Mutating a minibinder against a rosid procollagen-proline 4-dioxygenase

The target, procollagen-proline 4-dioxygenase from rosids: MLGENDLEEMENTCDLGEGTNDECEHLISLAKPNMVKSTVVDEKTGGSKDSRVRTSSGTFLKRGHDEVVQRIEQRISDFTFIPVENGEGLQVLHYQVGQKYEPHYDYFLDEFNTKNGGQRIATVLMYLSDVDDGGETVFPAAKGNISAVPWWNQLSECGKEGLSVLPKKRDALLFWNMRPDASLDPSSLHGGCPVVKGNKWSSTKWFHVHEFKV

The starting minibinder, 92 residues long: MSALDADDADEIFAVELLSAGITLARALSDDGWEFTHFPNNGPREPIDDPDLVKLLTELARLRRQLRRLSPEEREEFDRLRREFVAVIARRL

A model of the two together, with the target as the first chain:
């Protein structure tokens, strides 16, 4: 009977480490001291600029910062099939009520940001908290029947403008910025809907096609 | 679709994962993160490179047994992951 060992391992994984033994709370605690206003990429220069379209705060955690971060990064790498060394450090983001990120692409159109590791081929977005209302990840360019999602009636007005995923603590969203033929995928257009009620904490792993030097 | 053996099911999963473009995961499994393909009712385009399909199928098979891989199987998984990104890189 293998179920008891699996249950023991699951309980031990949940109970190991700090008091909560919660990877989400661990990432939030690491990020809080260094949170700054988020920026967007200037497509002409590849540099960072302030923007009204991205109003969150955030910071990057060093890749491999501690054992918990390493475990999270390895799990994401194993799932996506993309090596750990091709990933940027985890970005941790915080959205207060009214804060948002308008629809954008994670892949680069400039020549400067691809110098380290090449193009971003995939994004993993982890929700570190529940959000009472709003804060959806919306894909306005995704095809199909957007109203077919089971949570349609829970979506804010913004979340109904495309295919949307509700931010649920411990959920992760994988989407590909490139197709298997290495072309850019415009259906990866996505945004963070305004938070209507509560707080949104998320973490992003961006994977590049080549090794990303830290 | 009639009954498929495990290798055929893993191949179909790997192809749908890449073709779907969007995957919702839930952290409800013993491995911490459970990935499910959540509804994308748009058209799906299969991967038409048989070498890439074979590669992704083997990667999916090894990942399903990740906790039980021998050291040799883990090295093979890591090698195949590097080959996967190298295939994409060569198409740039």

All structures and outcomes here come from computation, and none has been measured in the laboratory.

At the site, the binder's first strand and the adjoining Gly21 make backbone hydrogen bonds along target residues Arg170 to Trp176. Its second strand lays aromatic side chains against the target. Its second and third helices surround target Phe81, with binder Arg74 and Arg81 forming salt bridges to target Asp78, and its C-terminal end rests near target Pro180 and Val209.

1. Per the model, p.Arg63Gln probably does not alter affinity relative to the starting design. In the second helix, Arg63 hydrogen-bonds to the backbone of target Phe79 and leans on target Phe81. Glutamine does both and also reaches the backbone of target Asp78, so the positive charge appears dispensable. The mutation is not kept.

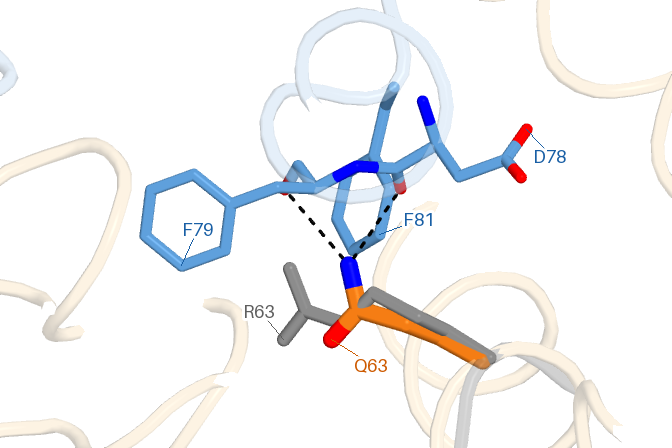
Binder p.Arg63Gln, with the old side chain in gray, the new one in orange, and target Asp78, Phe79 and Phe81 in blue. The close-ups each come from a single predicted structure, whose polar contacts are dashed; the text counts only contacts that most of the models share.

2. With p.Ile22Met + p.Ala25Leu + p.Gly32Trp + p.Arg63Lys, predicted binding holds steady. On the first strand, Met22 extends beyond target Phe139 to Leu163, Leu173 and Phe175, and Leu25 reaches target Phe79. Trp32 only grazes the target, while Lys63 loses the arginine's hydrogen bond. The added hydrophobic contact brings no net gain in this combination, so the starting design stays.

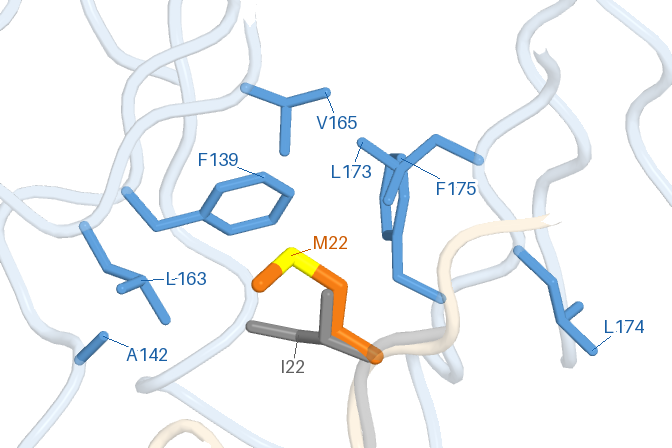
Binder p.Ile22Met among target Phe139, Leu163, Leu173 and Phe175.

3. The modeled complex suggests that p.Leu24Met + p.Ala27Val + p.Ile47Val + p.Phe77Leu leaves binding about the same. Met24 adds target Trp151, and Val27 preserves the strand pairing. Val47, in a loop, lets go of target Pro180, and Leu77, in the third helix, leaves target Asp78 and Phe81. These losses seem either minor or compensated. Nothing is carried forward.

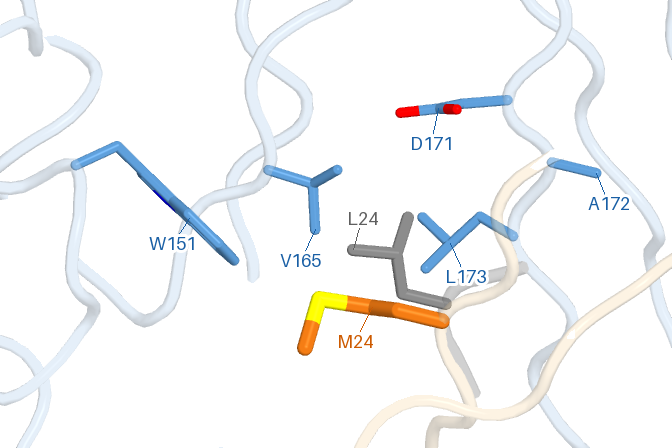
Binder p.Leu24Met beside target Trp151, Val165 and Leu173.

4. The predicted effect of p.Leu52Gln + p.Arg74Asn + p.Arg81Glu + p.Phe84Arg on binding is severely detrimental. The binder cannot be placed reliably, so only the old contacts offer clues. The set removes the arginines paired with target Asp78, puts an acid near it, and introduces a charge where Phe84 meets target Phe81 and Trp176. Any of these could hurt, and the set is dropped.

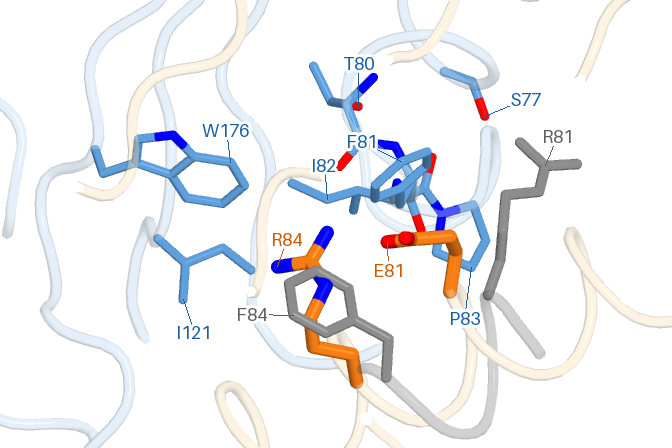
Binder p.Arg81Glu + p.Phe84Arg, laid onto the earlier design's pose, near target Ser77, Phe81 and Trp176.

5. Per the model, p.Ile22Leu + p.Thr23Ile + p.Leu52Gln + p.Phe77Trp probably lowers affinity greatly. The local contacts do not explain this: Leu22 and Ile23 gain hydrophobic partners, Trp77 retains those of phenylalanine, and Leu52 has little contact to lose. Elsewhere, binder Arg81 loses its salt bridge to target Asp78 and binder Ile88 leaves target Pro180, which may contribute. The starting design remains the best so far.

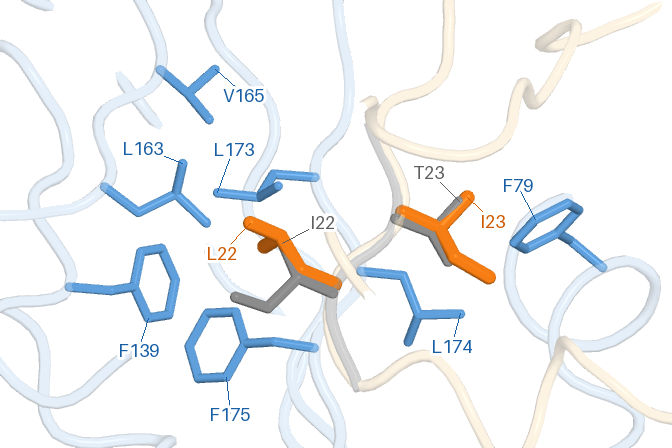
Binder p.Ile22Leu + p.Thr23Ile with target Phe79, Phe139, Leu163 and Leu174.

6. With p.Asp31Tyr + p.Trp33Gln + p.Leu56Phe + p.Ile88Tyr, predicted binding weakens. On the second strand, the broad ring of Trp33 lies against target Arg75, Met126 and Ala172, whereas glutamine finds no lasting partner. Tyr31 loses a hydrogen bond to target Arg75, Tyr88 gives up target Val209, and Phe56 stays on target Phe81. The binder also shifts, making blame hard to assign. The set is discarded.

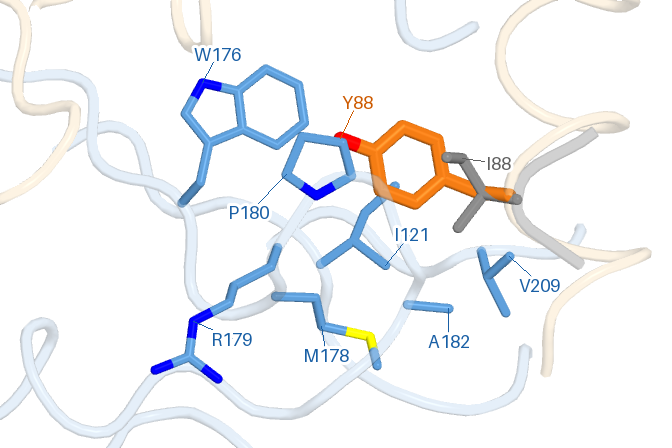
Binder p.Ile88Tyr near target Ile121, Pro180 and Val209.

7. The modeled complex suggests that p.Phe35Gln + p.Arg63Gln + p.Arg81Lys + p.Arg91Lys tightens binding. Lys81 keeps a hydrogen bond to target Ser77 and the salt bridge to target Asp78, while its packing extends to target Ile82 and Pro83. Gln35 stays on target Phe79, and Lys91 stays on target Asp181 but loses a hydrogen bond. The binder shifts, and its Leu17 meets target Phe81. Gln63 alone is neutral in candidate 1, so the gain presumably needs at least one of the others. All four are carried forward.

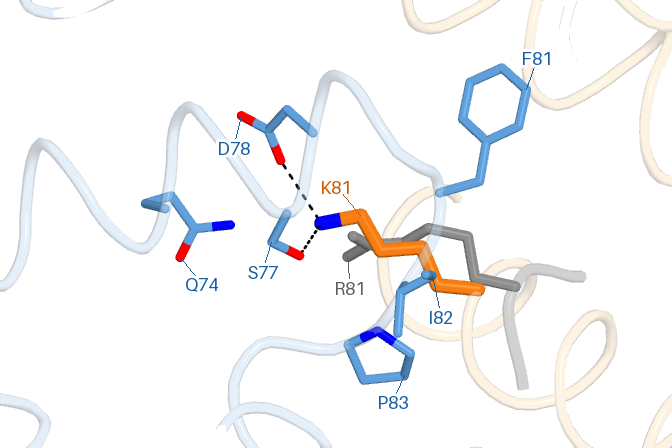
Binder p.Arg81Lys with target Ser77, Asp78, Phe81, Ile82 and Pro83.

8. The computed effect of p.Lys81Tyr on binding is strongly detrimental compared with candidate 7. No dependable arrangement of the complex emerges, but this single mutation shows that the position matters. Tyrosine cannot form the salt bridge to target Asp78, and its rigid ring may fit poorly where the flexible lysine lies. Lys81 stays.

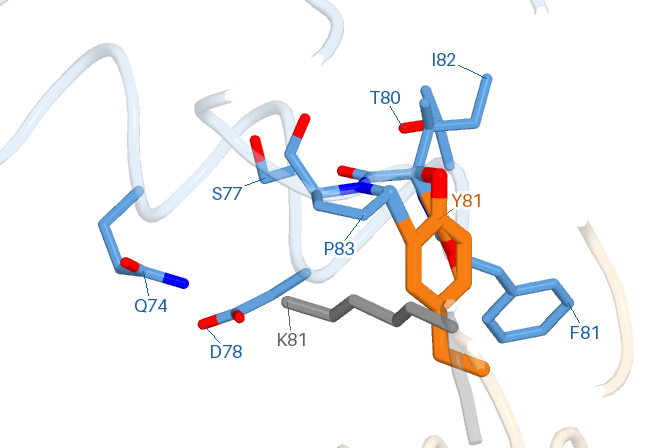
Binder p.Lys81Tyr near target Ser77, Asp78 and Phe81.

9. Per the model, p.Leu17Met + p.Ile47Val + p.Leu52Asn + p.Lys81Met probably lowers affinity sharply. Met81 has no stable contact, and Met17, in the first helix, leaves target Phe81 and Trp176. Val47 and Asn52 find new partners, but in a different docking arrangement. Losing the charge at position 81 is a plausible cause, though not isolated here. Candidate 7 stands.

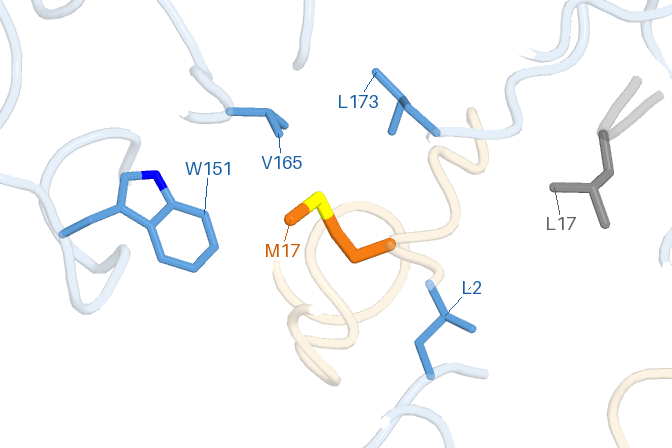
Binder p.Leu17Met, with the old binder laid onto the new pose, near target Trp151, Val165 and Leu173.

10. With p.Phe77Leu, modeled binding is essentially unchanged. Phenylalanine rests on target Asp78 and Phe81, while the smaller leucine merely brushes the aspartate. Together with candidate 3, this suggests that the ring contributes little despite sitting at the interface. The mutation is not adopted.

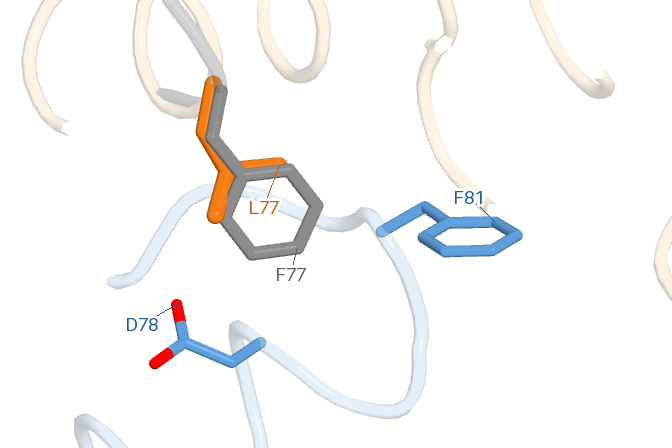
Binder p.Phe77Leu beside target Asp78 and Phe81.

11. The modeled complex suggests that p.Phe38Tyr + p.Leu59Gln + p.Arg64Glu + p.Leu92Ile, versus the best design so far, loosens binding greatly. Phe38, on the second strand, sits against target Trp151 and Leu163, but Tyr38 loses both as the binder shifts. Gln59 puts a polar amide against target Phe81, Ile92 loses target Met178, and position 64 stays out of contact. Poorer hydrophobic packing is a likely cause, and the set is dropped.

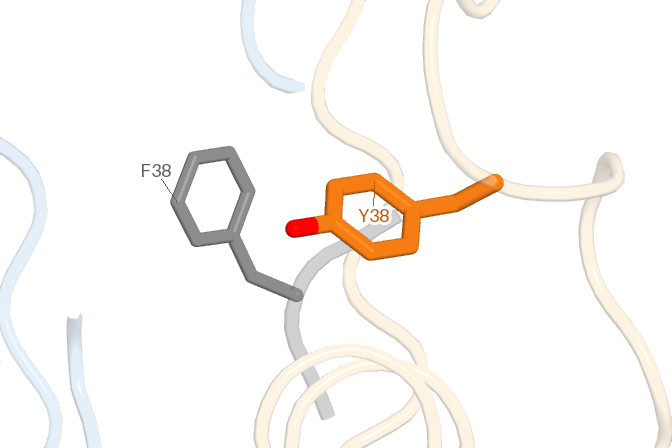
Binder p.Phe38Tyr, with the old binder laid onto the new pose and no target residue near enough to draw.

12. The predicted effect of p.Pro39Trp + p.Lys81Leu + p.Phe84Met + p.Ala89Thr on binding is highly detrimental. The resulting complex is too uncertain to interpret. Pro39 and Ala89 have little contact beforehand, so suspicion falls on losing the charge of Lys81 and the ring of Phe84, although the other mutations could disturb the fold. Candidate 7 is retained.

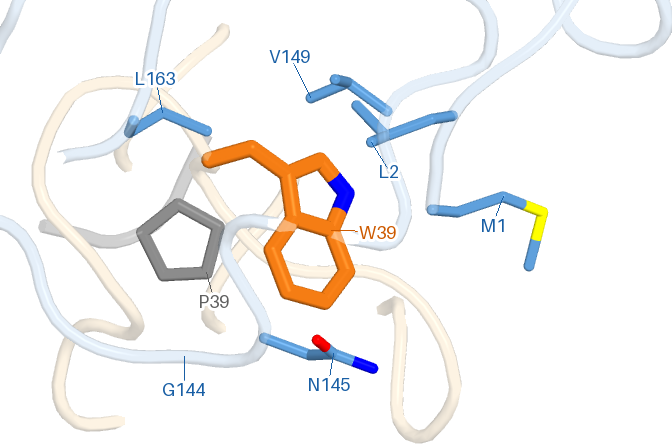
Binder p.Pro39Trp, laid onto the earlier design's pose, near target Gly144, Asn145, Val149 and Leu163.

13. Per the model, p.Asn40Ala probably boosts affinity. In the loop after the second strand, Asn40 only skims target Lys143. Alanine nestles against target Ala142 and forms a backbone-to-backbone hydrogen bond with target Lys143, perhaps because a small side chain lets the loops approach. Binder Leu17, Ile22 and Gln63 also gain packing, though binder Arg26 loses its salt bridge to target Asp171. This becomes the best design so far.

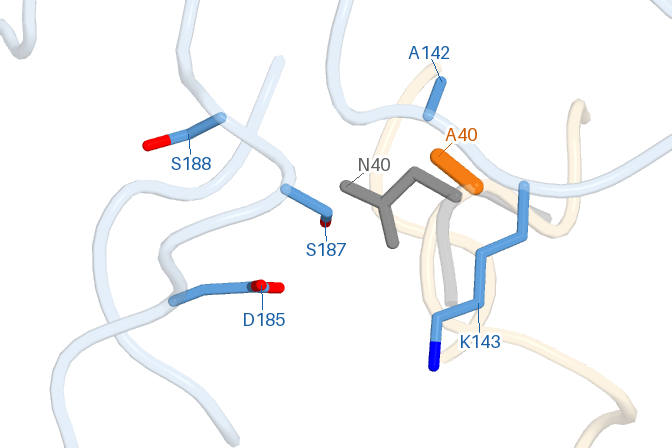
Binder p.Asn40Ala with target Ala142, Lys143 and Asp185.

14. With p.Leu17Phe, predicted binding holds steady relative to candidate 13. The ring keeps leucine's contacts with target Phe81 and Leu174, trading target Phe79 for packing against target Thr80 and Trp176. The backbone hydrogen bond persists. This patch seems to accept either hydrophobic side chain, and Leu17 stays.

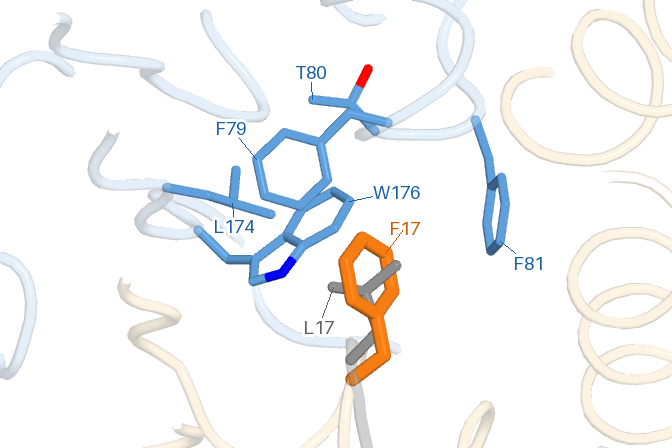
Binder p.Leu17Phe among target Phe79, Thr80, Phe81, Leu174 and Trp176.

15. The modeled complex suggests that p.Ile88Val does not appreciably change binding. Near the end of the third helix, the shorter valine loses target Pro180 but still meets target Ile121, Ala182 and Val209. That hydrophobic contact appears sufficient, but with no gain, Ile88 is retained.

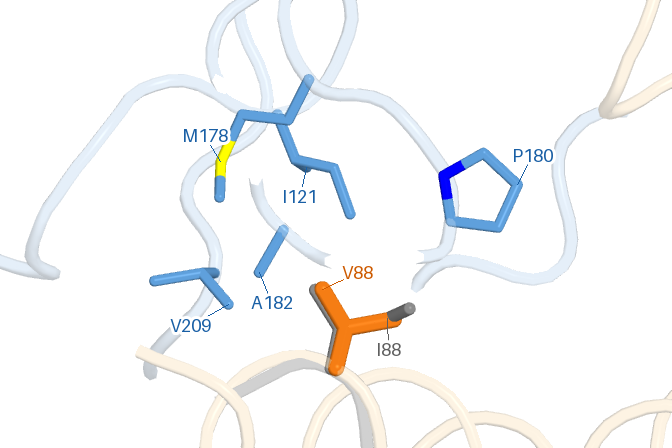
Binder p.Ile88Val with target Ile121, Pro180, Ala182 and Val209.

16. The computed effect of p.Ile47Val + p.Arg64Gln + p.Phe84Tyr + p.Lys91Phe on binding is detrimental. Tyr84 still meets target Phe81 and Trp176, but Val47 loses target Pro180, Phe91 only grazes target Asp181, and Gln64 has no lasting partner. The binder shifts, pulling its Leu17 off target Phe79, Phe81 and Leu174. That may explain the decline, though no single mutation can be blamed. None is kept.

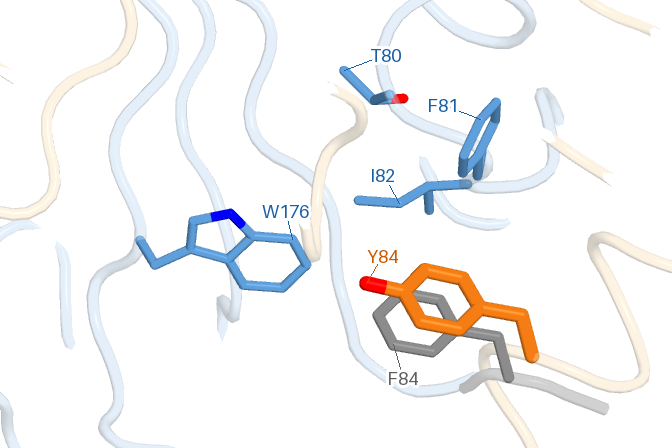
Binder p.Phe84Tyr beside target Phe81, Ile82 and Trp176.

The best design overall is candidate 13, which carries p.Phe35Gln + p.Asn40Ala + p.Arg63Gln + p.Arg81Lys + p.Arg91Lys and is predicted to bind better than the starting design.

Its sequence: MSALDADDADEIFAVELLSAGITLARALSDDGWEQTHFPANGPREPIDDPDLVKLLTELARLQRQLRRLSPEEREEFDRLKREFVAVIARKL

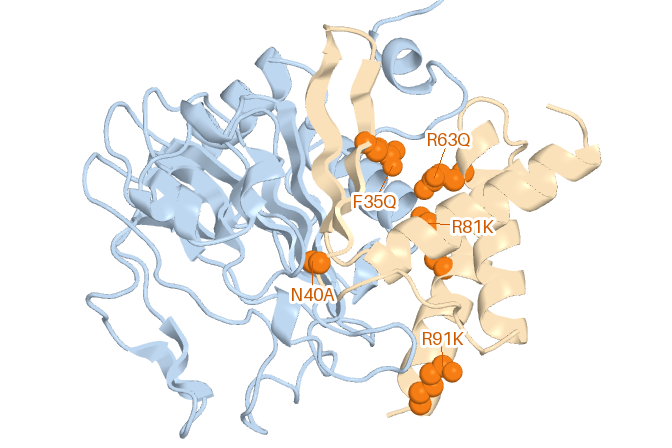
The final complex, with the target in pale blue, the binder in pale orange, and side chains that differ from the start as orange spheres.

Against this target, the predictions favor a binder that pairs its backbone at positions 21 to 27 with the target's strand and surrounds target Phe81 with hydrophobic side chains, here Leu17, Leu56, Leu59 and Phe84. They favor a flexible, positively charged residue at binder position 81, facing target Ser77 and Asp78, and a small alanine at position 40, against target Ala142 and Lys143. The best design also keeps Phe38 on target Trp151, and Ile88 and Leu92 on target Val209. There is latitude in the binder for phenylalanine at 17, arginine or glutamine at 63, leucine at 77 and valine at 88.

The clearest thing to avoid is giving up the positive charge at binder position 81, since every candidate that does so is predicted to bind far worse. Replacing binder Trp33, Phe38 or Phe84, or making Leu52 or Leu59 polar, also accompanies poorer predictions, although those changes appear only in combinations. Larger side chains that add contacts do not, on that basis alone, earn a better prediction.